# Shaping a nanobody against Stage 0 sporulation protein F

The target, Stage 0 sporulation protein F from Virgibacillus: MAGRILIVDDQPGIRMLLTDVLADQGYEVITAQTGTEALEKIRMENFHLIILDYQLPLLSGKEILHKLEEEQFEIPAILMSGLVENIKRKEINYQYLKEVLGKPFSIHKVIELVAQIVSD

The starting binder, a nanobody numbered sequentially along its chain: EVQLVESGGGLVQAGGSLRLSCAASGSISSFFISRWYRQAPGKQRELVASIYFDGYTRYVDSVKGRFTISRDNAENTLYLQMNSLKPEDTAVYYCWDLEVGDGVYKYWGQGTQVTVSS

Here is the predicted structure of the unmutated complex.
Amino acid sequence: MAGRILIVDDQPGIRMLLTDVLADQGYEVITAQTGTEALEKIRMENFHLIILDYQLPLLSGKEILHKLEEEQFEIPAILMSGLVENIKRKEINYQYLKEVLGKPFSIHKVIELVAQIVSD
Amino acid sequence: EVQLVESGGGLVQAGGSLRLSCAASGSISSFFISRWYRQAPGKQRELVASIYFDGYTRYVDSVKGRFTISRDNAENTLYLQMNSLKPEDTAVYYCWDLEVGDGVYKYWGQGTQVTVSS
């Protein structure tokens, strides 16, 4: 069973890295560079998991998750955060947020975490 | 500008071993992904092995247990240890490197020939 995953990050290296790793694991990977693009896709398509960066142009990862909560989406999410941001899960208003993943992240940890979430 | 130069190819009998090296000029130490590809005559280039920035490795099934990818970050050199070589491993082997800094930069080597005789 293939999972369908949305990666939201404005850094092309991160999008390419995560696409490469997760597609190799058998997932269908879709990407977005901005929060607006991500929301458009989430409203039009079904995803088993959203992995999004906290720092995005114009609309932050926190703001995207807040909108998902308001619109009653139930899609599991992983929020990626750098050390400078020091974001805690309790600061994010989205009940389906599964993890705040620090950058830089371990490839095998990403693989394990995604598998655990999508298999549910 | 980064240039990748492969070495270590050659002619070897089936069952033998070779170690390929890929040296990067330009002193870049911020790689994300390094890979070995190969292309046999008349075939498309195929992925052989990958190593990621944190040491995670992956291999195509046909080489698992026989080939080992590694990288010496201090020397900016990628390696492929090839053991138990088969005639089917005959190909031009290419290294590939993905570097991330202010942007995403992809580099290819020019290739080194590996020929495995039966």

The target site is mostly helical. One stretch presents Gly13, the nonpolar Met16, Leu17 and Val21, and the acidic Asp20 and Asp24. Nearby, a loop containing Pro104 and Phe105 leads into a helix bearing Ile107, His108 and Ile111.

Every structure and effect here is predicted, and none comes from measurement. Each trial makes substitutions in the template, the best binder so far, and is compared with it.

## Around the target's aspartates

Trial 1 is Ile33Thr + Arg58Gly. Ile33, in CDR1, rests on target Leu17, while Arg58, in CDR2, forms a salt bridge with target Asp24. This binder should bind less avidly than the template, according to the prediction. No reliable pose emerges, and either the reduced nonpolar surface or the lost charge could be responsible.

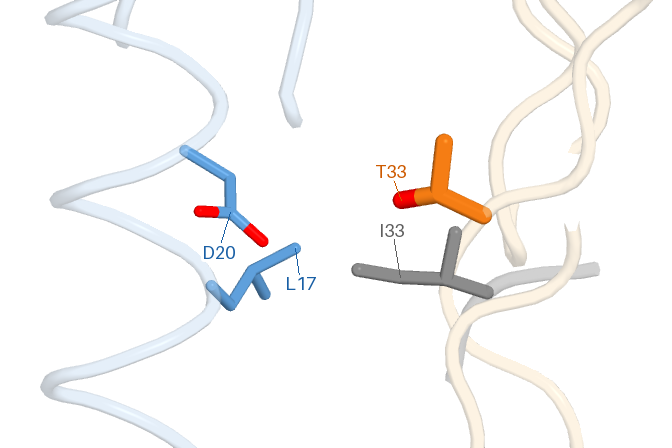
Ile33Thr near target Leu17 and Asp20, with the old side chain gray, the new one orange and target residues blue. Here and below, any dashes link polar atoms that lie close in one sampled model; a bond that most other predictions lack is treated as absent in the text.

Trial 2, Tyr56Ser + Arg58Lys, changes the Asp24 partner along with a CDR2 ring that covers target Ile107, His108 and Ile111. The pair probably leaves the binder binding less tightly, as modelled. Its placement is uncertain. Lysine keeps the charge, but serine plausibly cannot cover the same surface.

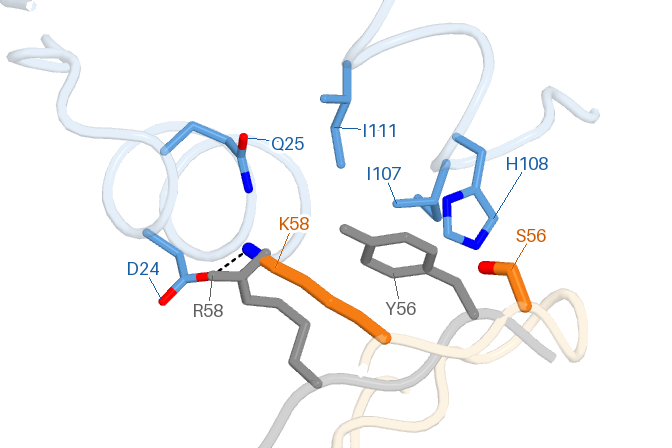
Tyr56Ser + Arg58Lys with target Asp24, Gln25, Ile107, His108 and Ile111.

Trial 3 makes Arg58Tyr alone, again at the bridge to target Asp24. The substitution is predicted to reduce affinity. There is no dependable pose, but a neutral ring may be poor compensation for the ion pair in this template.

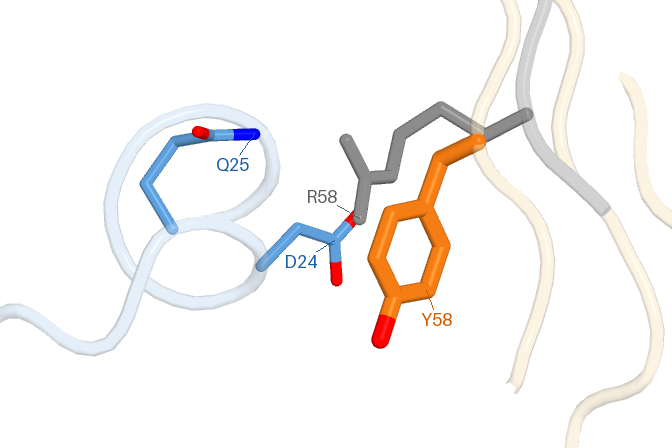
Arg58Tyr beside target Asp24 and Gln25.

Trial 4, Arg35His, alters the other salt bridge, from CDR1 to target Asp20. The variant is expected to bind less avidly than the template. Its contacts are unresolved; histidine, shorter and mostly uncharged at neutral pH, probably cannot maintain the bridge.

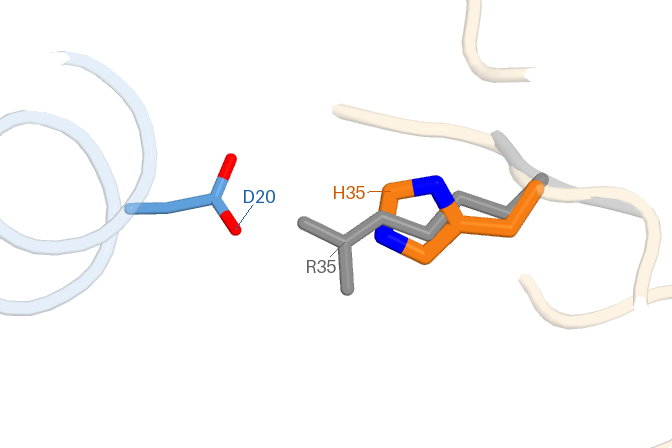
Arg35His near target Asp20, with the variant laid onto the template's pose.

Trial 5 combines Phe32Met + Tyr52Phe + Arg58His. Besides Arg58's bridge, this involves Phe32, which touches target Leu17, and Tyr52, which lies against target Leu17, Val21 and Ile107 and hydrogen-bonds to Asp20. Looser binding is the predicted result. No convincing pose forms. Two polar links are at risk together, so no one substitution can be blamed.

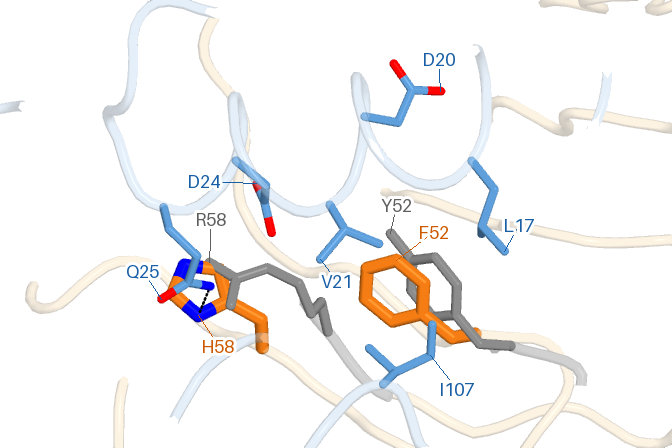
Tyr52Phe + Arg58His with target Leu17, Asp20, Val21, Asp24 and Ile107.

## CDR2 and the surface around target Ile107

Trial 6, Tyr52Asn, replaces just the residue that spans target Leu17, Val21 and Ile107 and bonds to Asp20. The substitution lowers computed affinity, and the binder finds no settled position. Asparagine can donate hydrogen bonds, but it likely lacks tyrosine's reach and broad packing surface.

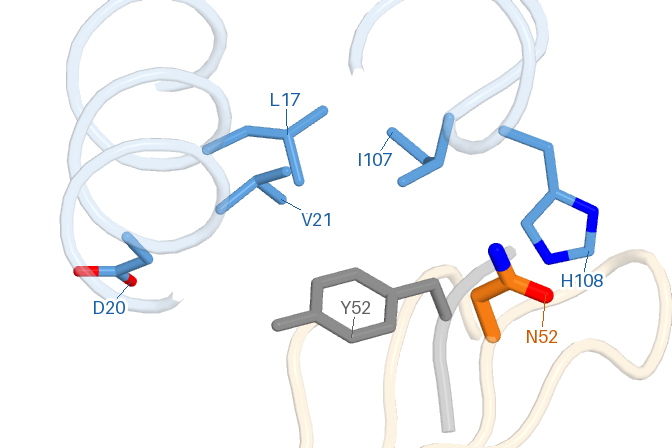
Tyr52Asn among target Leu17, Asp20, Val21, Ile107 and His108.

Trial 7 is Arg35Lys + Asp54Ile + Tyr56Ile. Arg35 pairs with target Asp20, Asp54 touches target Ile107 and hydrogen-bonds to its backbone, and Tyr56 covers Ile107, His108 and Ile111. We expect this binder to bind less avidly than the template. The pose is unreliable. Isoleucine's side chain cannot supply Asp54's hydrogen bond, which is one possible cause among several.

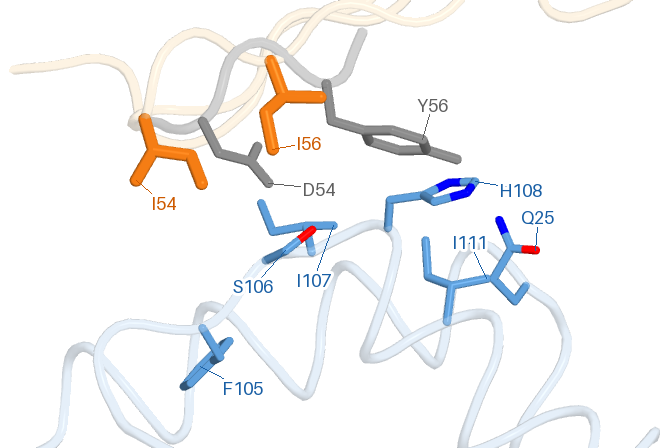
Asp54Ile + Tyr56Ile near target Phe105, Ser106, Ile107, His108 and Ile111.

Trial 8, Phe53Tyr, adds a hydroxyl to a CDR2 ring that leans on target Ile107. This probably leaves the binder binding more tightly, as modelled, and it becomes the template. Tyr53 keeps Ile107, also touches target Leu17, and hydrogen-bonds to the backbone of target Phe105. The hydroxyl appears to add a polar anchor without sacrificing the ring's packing.

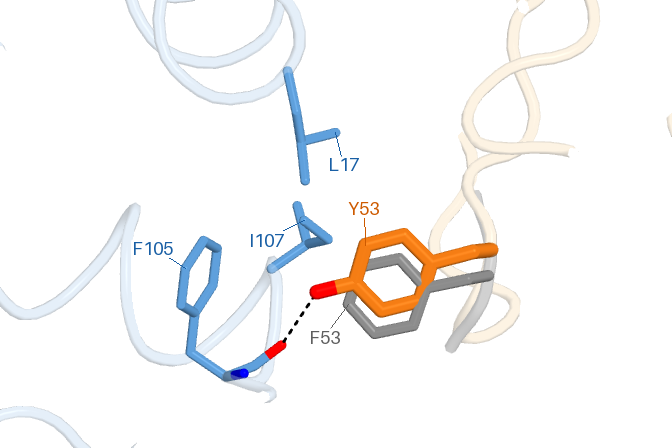
Phe53Tyr with target Leu17, Phe105 and Ile107.

## The flanks of the site

Trial 9, Phe32Leu, changes a CDR1 ring that now contacts target Gly13 and Leu17. The substitution is predicted to enhance affinity and is carried forward. Leu32 touches only Gly13, and binder Lys106 loses its contact with target Met16. These reduced contacts do not explain the gain.

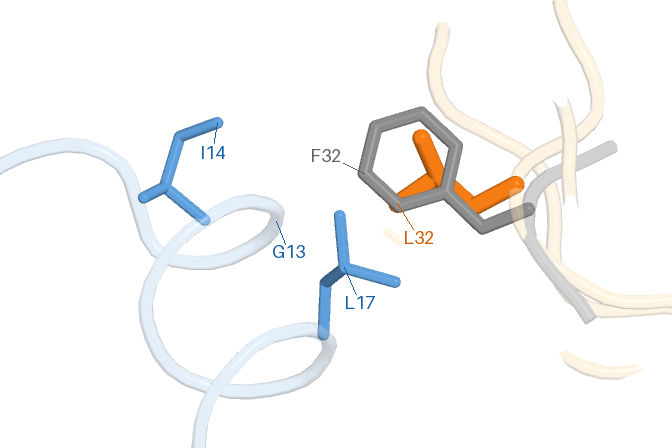
Phe32Leu beside target Gly13, Ile14 and Leu17.

In trial 10, Arg58Leu replaces an arginine that both lies against target Asp24 and pairs with its charge. This binder is expected to bind less avidly than the template. Leu58 still touches Asp24 but cannot form the salt bridge, so in this pose it seems to give up an interaction for nothing in return.

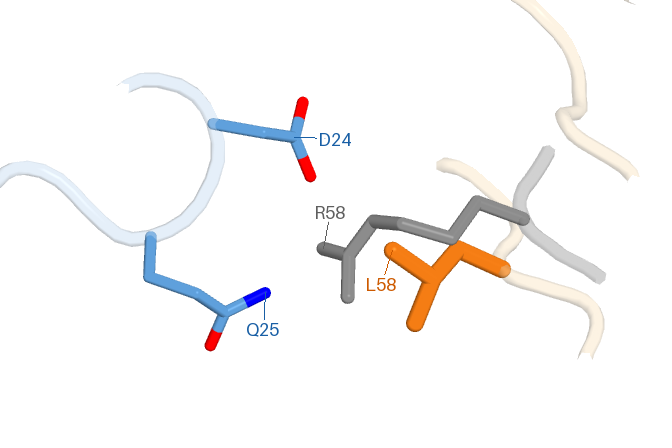
Arg58Leu beside target Asp24 and Gln25.

Trial 11, Tyr56Arg, changes only the ring over target Ile107, His108 and Ile111. The prediction is that the binder holds on far less tightly. No trustworthy pose remains. A flexible, charged side chain is probably a poor cover for this largely nonpolar patch.

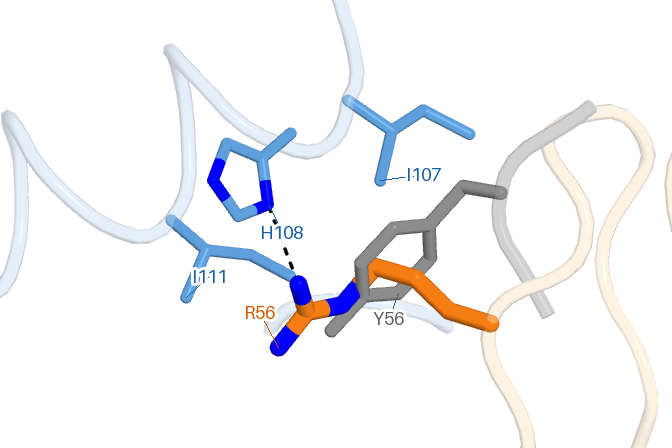
Tyr56Arg with target Ile107, His108 and Ile111.

Trial 12 is Arg35Lys + Val100Ser. Arg35 bridges to target Asp20, and Val100, in CDR3, only grazes target Gly13. The pair greatly enhances predicted affinity and enters the template. Lys35 preserves the bridge, while Ser100 has no lasting target contact. Binder Lys106 regains target Met16, and Arg58 stops packing against Asp24 but keeps its salt bridge. Serine may suit a mostly exposed position better than valine, but neither substitution is isolated, and the contacts hardly account for so large a gain.

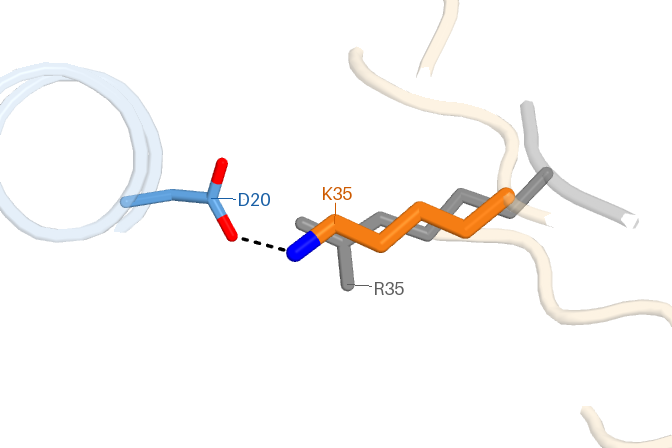
Arg35Lys opposite target Asp20.

## Along the target helix from Gly13 to Asp24

Trial 13 makes Leu32Phe + Tyr52Phe. Leu32 touches target Gly13; Tyr52 contacts target Leu17, Val21 and Ile107 and bonds to Asp20. The prediction says this binder should bind far less avidly than the template. Phe32 touches only Gly13, and Arg58 again packs against target Asp24. Phe52 retains all three nonpolar contacts but loses the hydrogen bond, making the missing hydroxyl a likely cause.

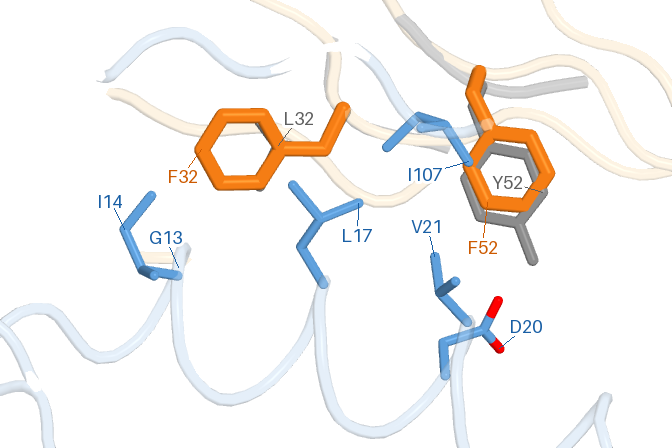
Leu32Phe + Tyr52Phe with target Gly13, Leu17, Asp20, Val21 and Ile107.

Trial 14 makes Leu32Phe alone, at the contact with target Gly13. It probably leaves binding less tight, as computed. Phe32 reaches both Gly13 and Leu17, so extra contact again fails to explain the result. The drop is smaller than in trial 13, which supports a separate cost for removing Tyr52's hydroxyl.

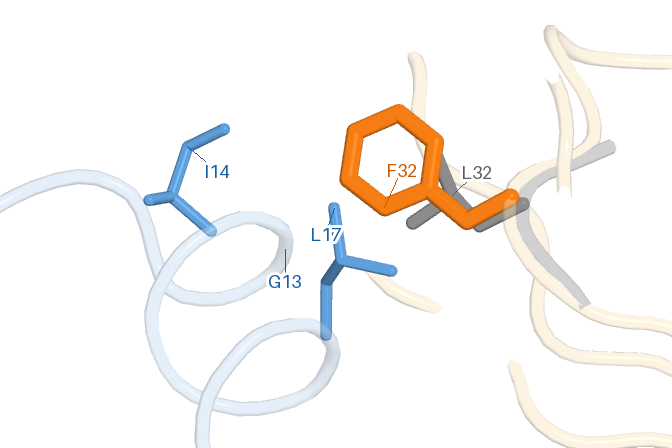
Leu32Phe beside target Gly13, Ile14 and Leu17.

Trial 15 is Lys35Tyr + Tyr52Val + Tyr56Asn. Lys35 and Tyr52 both bond to target Asp20, and the two tyrosines together cover target Leu17, Val21, Ile107, His108 and Ile111. These substitutions sharply reduce predicted affinity, and the binder cannot be placed with confidence. Losing both existing links to Asp20 and much of the CDR2 packing surface is a plausible joint cause.

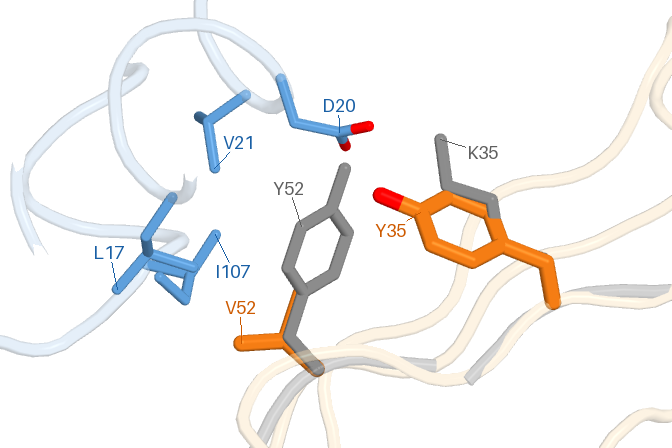
Lys35Tyr + Tyr52Val near target Leu17, Asp20, Val21 and Ile107, with the variant laid onto the template's pose.

Trial 16 combines Leu32Phe + Lys35Arg + Arg58Leu. Leu32 touches target Gly13, while Lys35 and Arg58 bridge to target Asp20 and Asp24, respectively. This binder is expected to bind more avidly than the template, and it takes the template's place.

The pose shifts. Phe32 now meets target Gly13, Ile14 and Leu17; Arg35 keeps the Asp20 bridge and adds Met16; and Leu58 lies against Asp20, Val21 and Asp24. Binder Ile33 trades target Asp20 for Met16, Tyr53 trades Ile107 for Pro104, Tyr52 adds packing on Asp20, and Leu98 leaves Met16. Leu32Phe and Arg58Leu were each unfavorable alone, so the new seating may be what lets them fit, though no single substitution can be credited.

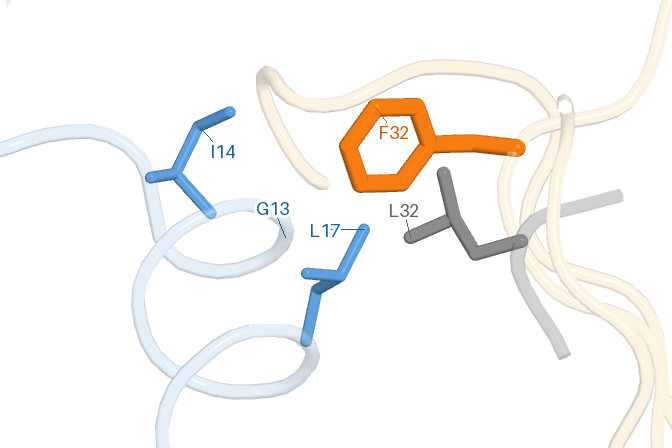
Leu32Phe with target Gly13, Ile14 and Leu17.

## What the target wants from a binder

The best design overall comes from trial 16: EVQLVESGGGLVQAGGSLRLSCAASGSISSFFISRWYRQAPGKQRELVASIYYDGYTLYVDSVKGRFTISRDNAENTLYLQMNSLKPEDTAVYYCWDLESGDGVYKYWGQGTQVTVSS

With positions 32 and 35 back to their original residues, it differs from the start by Phe53Tyr + Arg58Leu + Val100Ser. It is predicted to bind far more strongly than the starting binder, with a confidently modelled interface.

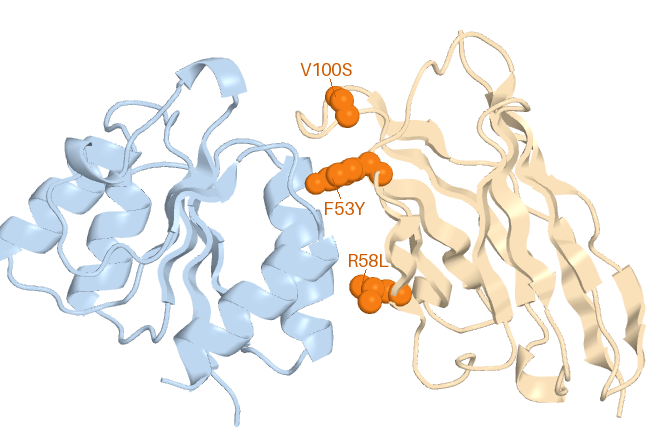
The whole final complex, with the target pale blue, the binder pale orange and side chains that differ from the start as orange spheres.

The predictions favor a core of three CDR2 tyrosines. Tyr52 packs between target Leu17, Val21 and Ile107 and bonds to Asp20, Tyr53 bonds to the target's Phe105 backbone, and Tyr56 covers Ile107, His108 and Ile111. They also favor a long, positive side chain at binder position 35, arginine or lysine, facing target Asp20. Binder Asp54, bonded to the target's Ile107 backbone, and Ile33, against target Met16 and Leu17, seem worth keeping, although neither is changed alone. In CDR3, Trp96 touches target Met16, Gly101 makes a backbone hydrogen bond with target Gly13, and position 100 accommodates a small polar residue.

The flanks depend on context. Leu32 and Arg58 are preferred in earlier templates, whereas Phe32 and Leu58 pack broadly in the shifted pose, so these positions are best judged in combination. The predictions argue against removing Tyr52's hydroxyl or ring, putting arginine or a small residue at position 56, and giving up the positive charge that faces target Asp20.